Scientist: The starting design is a 92-residue helical minibinder against Protein rof from Escherichia coli.

The target is: MNDTYQPINCDDYDNLELACQHHLMLTLELKDGEKLQAKASDLVSRKNVEYLVVEAAGETRELRLDKITSFSHPEIGTVVVSES

The binder starts as: SEAIRLLEDFLREIEKFPGFEEAKSVTRESIIALMRARSLREQIAVLMLFVRSLRQMLPEYEREDPEFARRVREAKEKAYDVIFELMKRLNQ

Backbone model:
């Protein structure tokens, strides 16, 4: 399987940036089937791979943007993440 | 409106800097679009595109003029605040 990072849709990225600025608690579904609730903290880029930094259960995690299936919040709604 | 006032204040501030015409142009165009917007959804869409434009320009501005870049970062932050308030109104 090619694990080359694929940038996500710009609108989806924009909603994540808003979520980080407001420290929103998101319900996330990952492509591996994991579901979690985590506070959006930051968007970072390392070697052209983009990550969502979240806080969950006292832990910091970095989630590759292209491994997120969806995220939701009452004020944003549900965003199904798509490729750019 | 709060969105128009924000962008007008930002435009007034950045017009004090020589250059940076892309940022000034995007801001002017966004103000016009906000004046024509007929719904909260349209206002949110205009502001989201404005923020995206500023984000795309920031890396270059950080290298050219950190003072100008700071003003752009502050405007982007305030714009997201307005966007979130509009989203709250839309969902009530």
């Amino acid at each position: 399987m090619n694990d080359t990072y694929q940038p996500i849709n710009c609108d989806d990225y924009d909603n994540l940036e808003l979520a980080c600025q407001h420290h929103l608690m998101l319900t996330l579904e990952l492509k591996d089937g994991e579901k979690l609730q985590a506070k959006a903290s930051d968007l970072v880029s390392r070697k052209n791979v983009e990550y969502l930094v979240v806080e969950a259960a006292g832990e910091t995690r970095e989630l590759r943007l292209d491994k997120i299936t969806s995220f939701s919040h009452p004020e944003i709604g549900t965003v199904v993440v798509s490729e750019s | 409106s709060e969105a128009i006032r924000l962008l007008e204040d930002f435009l007034r501030e950045i017009e004090k800097f020589p250059g940076f015409e892309e940022a000034k142009s995007v801001t002017r165009e966004s103000i016009i679009a906000l004046m024509r917007a007929r719904s909260l959804r349209e206002q949110i869409a205009v502001l989201m595109l404005f923020v995206r434009s500023l984000r795309q320009m920031l890396p270059e501005y950080e290298r050219e003029d950190p003072e100008f870049a700071r003003r752009v970062r502050e405007a982007k932050e305030k714009a997201y605040d307005v966007i979130f308030e509009l989203m709250k109104r839309l969902n009530q």

How does it sit?

Colleague: Every structure and binding effect here is computed rather than measured. On the binder's third helix, R52 and R55 face the target's acidic D11, D14 and E17, while M48 rests against target D14 and N15. The fourth helix lays Y80, I83, F84 and M87 around target L18, with binder K76 pairing with target E17 and binder N91 reaching target E75.

Scientist: The first round makes the binder substitutions D9→E and Y80→L. D9 has no lasting target contact; Y80 hydrogen-bonds to target E17 and lies against E17, L18 and Q21. True or false: the pair boosts affinity.

Colleague: False; predicted affinity stays about level, so the start remains the parent, the design we build on. Leucine keeps that packing, loses the E17 hydrogen bond and gains a backbone one with target H22. Binder D81 and N91 add hydrogen bonds to target H22 and E75, respectively. Tyrosine's hydroxyl seems dispensable.

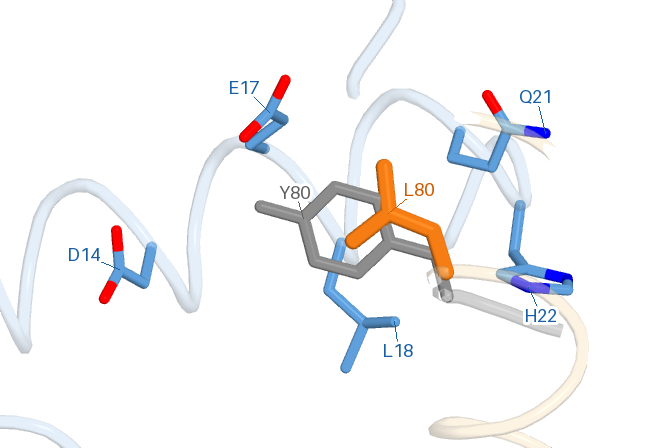
Y80→L, with the old side chain gray, the new one orange, and target D14, E17, L18, Q21 and H22 blue. In every panel, a dashed line is a polar contact in that particular model; the text counts only contacts that most of the models share.

Scientist: K76→L replaces the salt-bridge partner of target E17, and Y80→K replaces the ring against target L18. Does this variant weaken or strengthen the association?

Colleague: It weakens it greatly in the prediction, leaving no reliable placement. Losing a charge pair and putting a charge beside nonpolar L18 could both contribute.

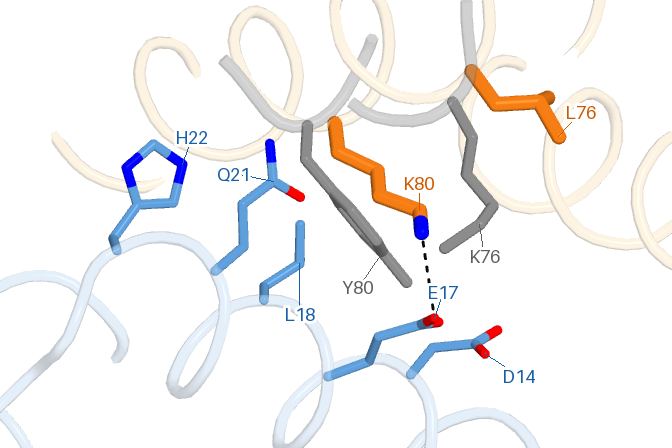
Y80→K and K76→L, with target D14, E17, L18, Q21 and H22.

Scientist: Binder Y80 and I83 both touch target L18. If Y80→N and I83→Y were made, would binding suffer?

Colleague: Yes, predicted binding suffers badly, and the new contacts are uncertain. Asparagine may be too small and polar to cover L18, or tyrosine too bulky for isoleucine's place.

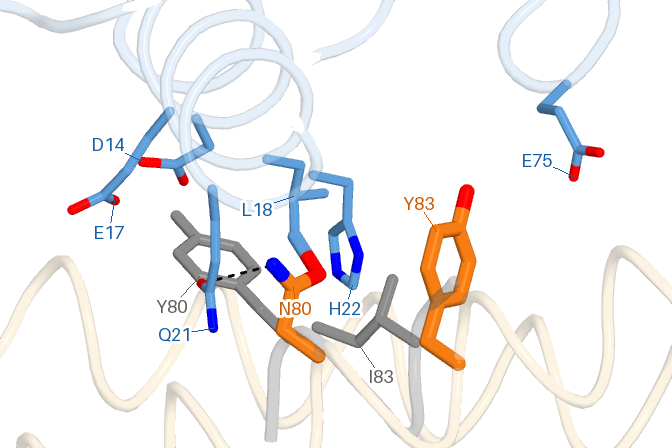
Y80→N and I83→Y, with target residues including E17, L18 and Q21.

Scientist: A75→G changes a fourth-helix residue with no regular target partner, alongside Y80→L over target E17, L18 and Q21. Could they weaken the interaction?

Colleague: Unlikely; they are expected to strengthen it slightly, and this becomes the parent. Leucine keeps the packing, and binder D81 and N91 again gain hydrogen bonds to target H22 and E75, while binder E77 loses its backbone hydrogen bond with target Q21. Leucine is also in the level first round, so neither substitution clearly earns the credit.

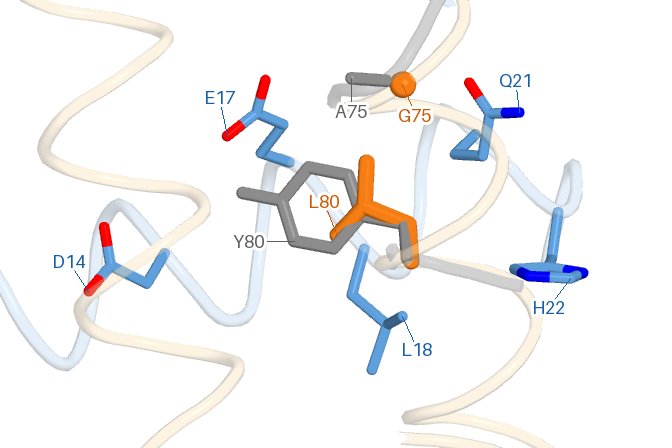
Y80→L and A75→G, with target D14, E17, L18, Q21 and H22.

Scientist: Binder L80 covers target E17, L18 and Q21, and binder F84 meets target L18, H22, L24 and E75. Would L80→Q with F84→H hurt how the binder sticks?

Colleague: Yes, it's predicted to hurt severely, with no dependable bound arrangement. Both replacements are more polar, which probably spoils the hydrophobic cover over L18.

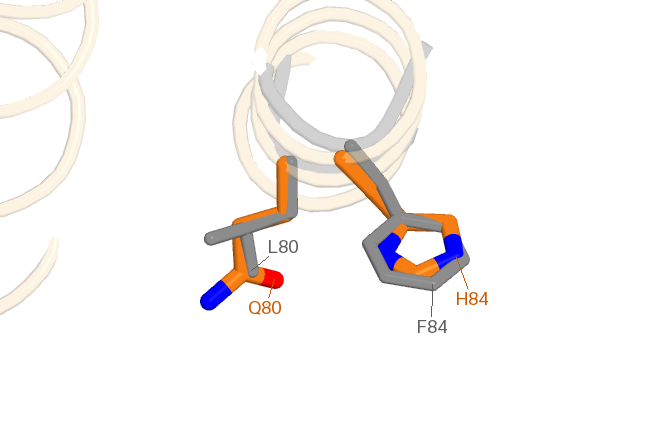
F84→H and L80→Q, with the old binder laid onto the new pose and no target residue near enough to draw.

Scientist: Take F84→M alone, replacing that same ring against target L18, H22, L24 and E75. True or false: it raises affinity.

Colleague: True, predicted affinity goes up, and M84 is carried forward. Methionine touches the same residues. It stays nonpolar but can bend, so it may fit this junction of helix and loop better than a rigid ring.

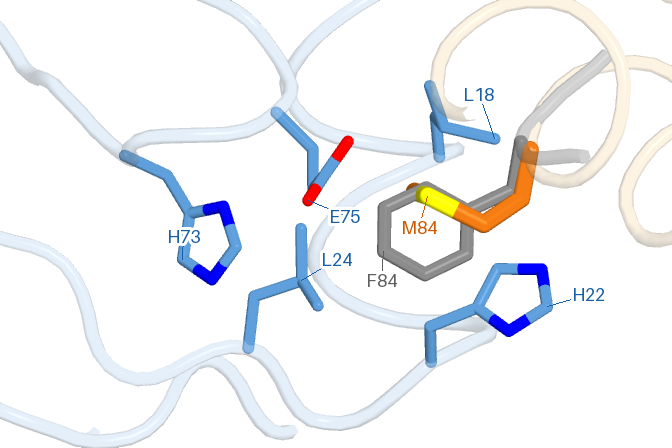
F84→M, with target L18, H22, L24, H73 and E75.

Scientist: I32→A and L90→A trim residues on the binder's second and fourth helices, neither in sustained contact with the target. Do they weaken or strengthen the association?

Colleague: They strengthen the modelled association, and both join the parent. Neither alanine engages the target, so the contacts don't explain the gain.

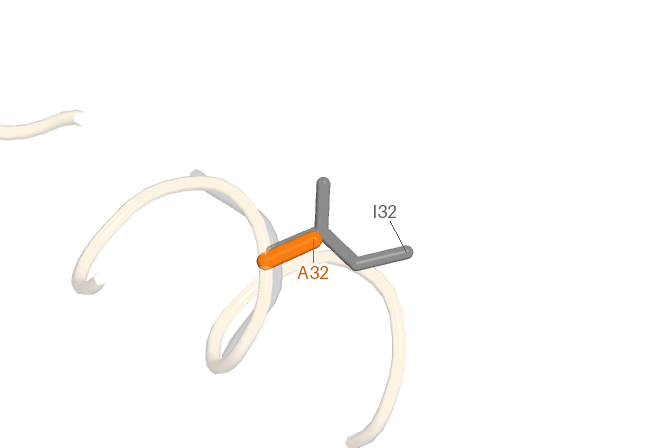
I32→A, with no target residue near enough to draw.

Scientist: A3, on the binder's first helix, is off the interface. With A3→G, would binding suffer?

Colleague: No, it is predicted to hold about steady, and the parent stays. Glycine finds no partner either, though binder D81 loses its hydrogen bond to target Q21.

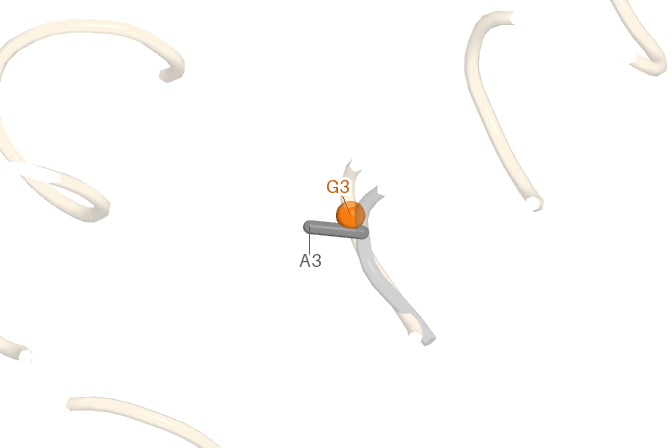
A3→G, with no target residue within drawing range.

Scientist: Binder E60, on the third helix, has no settled target contact, while I83 leans on target L18. Could E60→R with I83→V weaken the interaction?

Colleague: Unlikely; the computed interaction stays similar, and neither is kept. R60 stays unengaged, and binder M48 slips off target N15. Valine still reaches L18, suggesting a smaller branched side chain suffices.

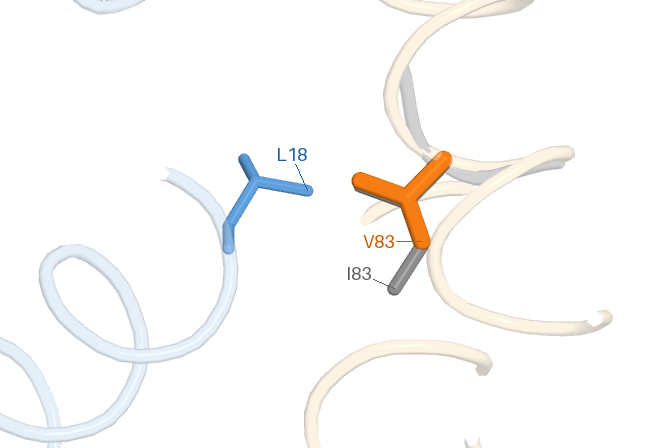
I83→V beside target L18.

Scientist: Binder K76 forms a salt bridge with target E17. Would K76→G alone hurt the binder's hold?

Colleague: Yes, the predicted loss is large, and no trustworthy pose emerges. This isolates position 76 as important. Glycine removes the positive charge and may also loosen the helix.

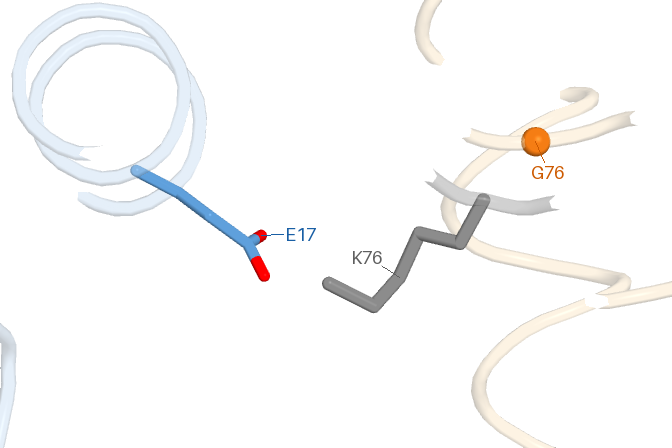
K76→G, with target E17.

Scientist: Binder M87 touches target L18, and binder N91 hydrogen-bonds to target E75, including its backbone. True or false: M87→Y with N91→Q boosts affinity.

Colleague: False; predicted affinity falls sharply. Y87 hydrogen-bonds to target N15 and touches L18, E75 and I76. Q91 lies against target P74 and E75, keeping only the backbone hydrogen bond. Meanwhile, binder E77 leaves target Q21, and the hydrogen bonds from binder L80 to target H22 and binder D81 to target Q21 disappear. The larger side chains may gain local contacts by levering the rest of the helix out of place.

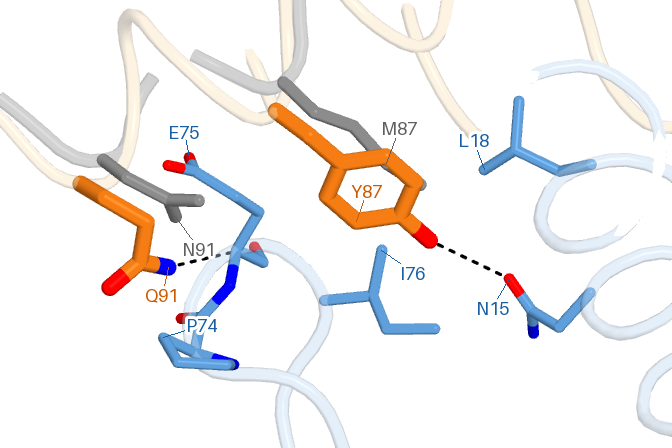
M87→Y and N91→Q, with target N15, L18, P74, E75 and I76.

Scientist: Binder R55 lies against target Y13 and forms salt bridges with D14 and E17; binder E77 touches target Q21. Does R55→Y with E77→N weaken or strengthen the association?

Colleague: It weakens the predicted association greatly, leaving the pose unresolved. Tyrosine cannot replace arginine's charge, a plausible cause, though E77→N may contribute.

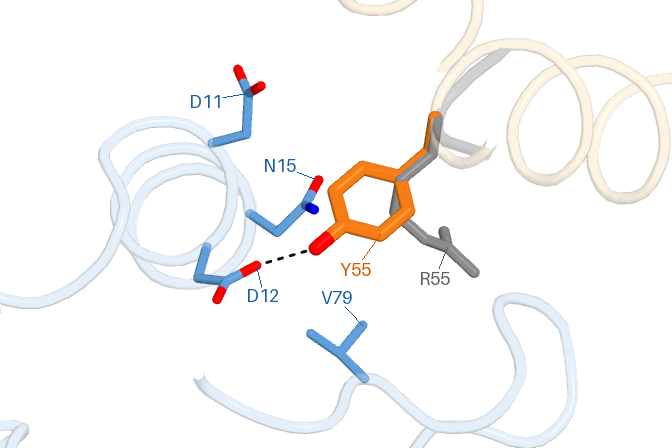
R55→Y, with the old binder laid onto the new pose, and target D11, D12, N15 and V79.

Scientist: Binder A32 has no stable target partner. If A32→R were made, would binding suffer?

Colleague: No, modelled binding holds roughly steady, and the parent keeps alanine. Arginine stays off the target, and binder D81 loses its hydrogen bond to target Q21. Position 32 appears tolerant.

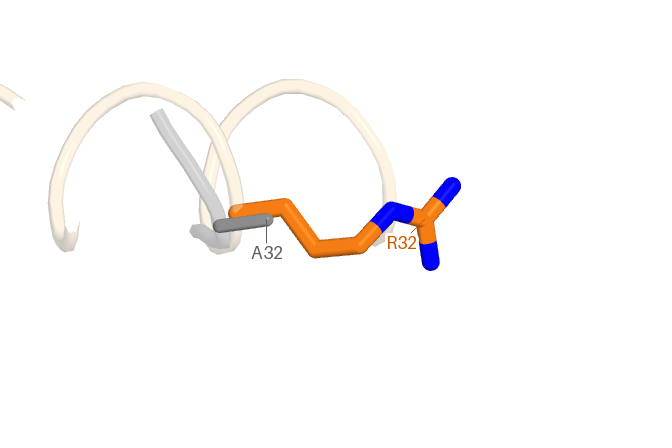
A32→R, with no target residue close enough to show.

Scientist: Binder A23, on the second helix, is outside the interface, and V51, on the third, just grazes target E17. Could A23→L with V51→A weaken the interaction?

Colleague: Unlikely; it is expected to stay similar, so the parent stands. Neither new residue keeps contact with the target, suggesting that brush with E17 matters little.

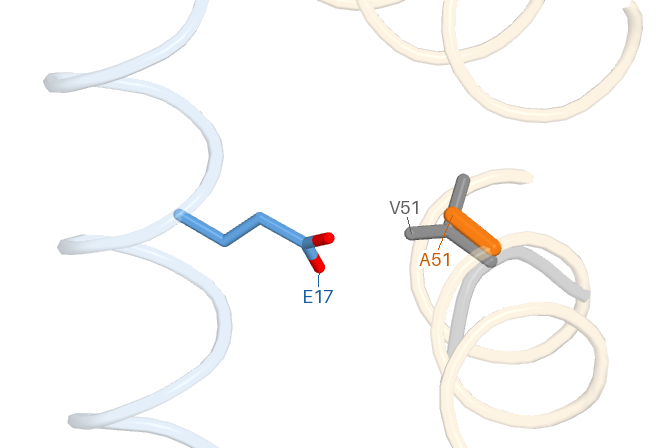
V51→A, with target E17.

Scientist: Binder K76 pairs with target E17, and binder N91 hydrogen-bonds to target E75. Would K76→R with N91→K hurt how it sticks?

Colleague: Yes, it's predicted to hurt a great deal, and the contacts can't be assigned. Both new side chains are positive, so complementary charge seems insufficient. Arginine's broader tip or the loss of asparagine's short amide might upset the geometry.

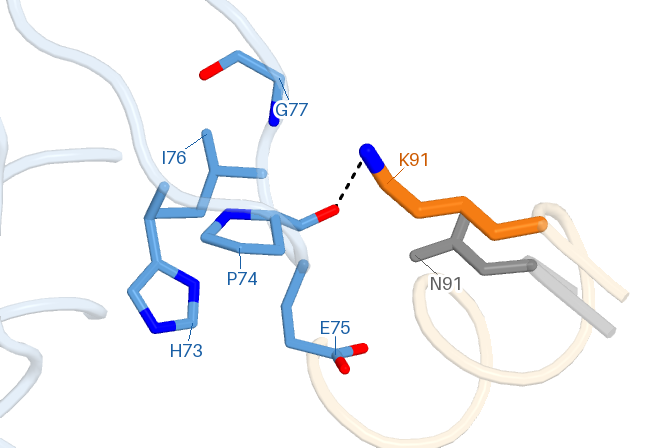
N91→K, with target H73, P74, E75, I76 and G77.

Scientist: Binder L54, on the third helix, makes no persistent target contact. True or false: L54→M boosts affinity.

Colleague: False; computed affinity stays about level, and leucine remains. Methionine is similarly nonpolar and doesn't engage the target either.

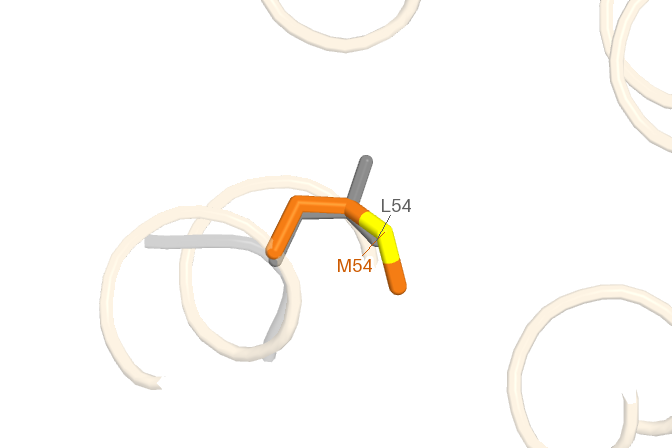
L54→M, with no target residue near enough to draw.

Scientist: Q43 on that helix also lacks a target partner. Does Q43→E with L54→Q weaken or strengthen the association?

Colleague: Neither appreciably, by prediction, so the parent is unchanged. Both stay out of contact, while binder D81 loses its hydrogen bond to target H22. Added polarity seems acceptable here.

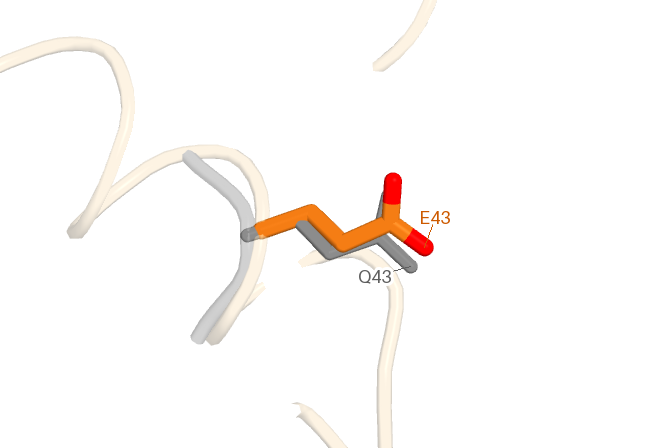
Q43→E, with no target residue within drawing range.

Scientist: Binder R52 rests on target C10 and forms salt bridges with D11 and D14; binder N91 holds target E75. With R52→H and N91→H, would binding suffer?

Colleague: Yes, predicted binding suffers heavily, without a credible placement. Histidine is shorter than arginine and mostly neutral, so it probably can't sustain those bridges. Its ring may also fit poorly at 91.

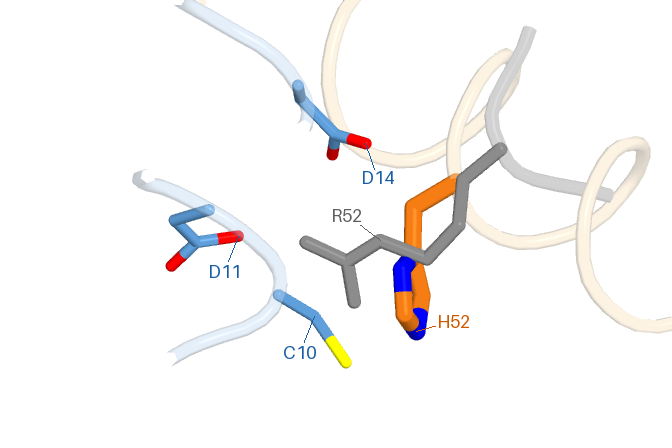
R52→H, with target C10, D11 and D14.

Scientist: Binder I4, on the first helix, is off the interface, while M84 meets target L18, H22, L24 and E75. Could I4→V with M84→W weaken the interaction?

Colleague: Unlikely; the predicted interaction stays similar, and neither is adopted. V4 remains unengaged. Tryptophan keeps methionine's contacts and adds target H73, and binder M87 now reaches target I76. There seems to be room for bulk, but no evident reward.

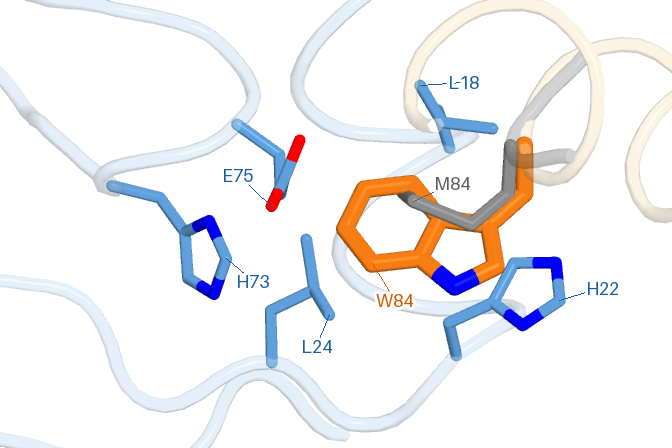
M84→W, with target L18, H22, L24, H73 and E75.

Scientist: Which design comes out best overall?

Colleague: The one carrying I32→A, A75→G, Y80→L, F84→M and L90→A. It is predicted to bind far better than the start, with a confidently modelled interface.

Its sequence is: SEAIRLLEDFLREIEKFPGFEEAKSVTRESIAALMRARSLREQIAVLMLFVRSLRQMLPEYEREDPEFARRVREGKEKALDVIMELMKRANQ

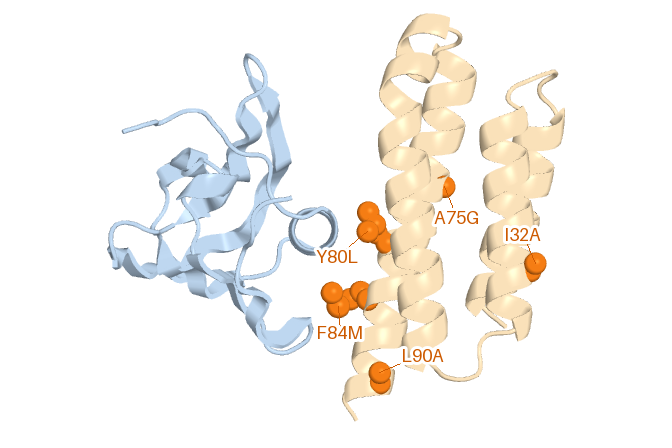
The whole final complex, target pale blue and binder pale orange, with side chains that differ from the start as orange spheres.

Scientist: So what does this target want from a binder?

Colleague: The predictions favor positive charge against target D11, D14 and E17, supplied by binder R52, R55 and K76, though only K76 is changed alone. Around target L18 they favor hydrophobic side chains: leucine or tyrosine at binder position 80, isoleucine or valine at 83, and methionine at 84 and 87, with tryptophan tolerated at 84. Short polar residues complete the edges, binder D81 against target Q21 and H22, and binder N91 against target E75. Changes outside the interface can help, but most do little.

The predictions argue against removing those positive charges or putting strongly polar residues at 80 and 84. They also discourage tyrosine at 83 or 87 and replacing N91. Apart from K76→G, those warnings rest on paired substitutions, so the blame may lie with either partner.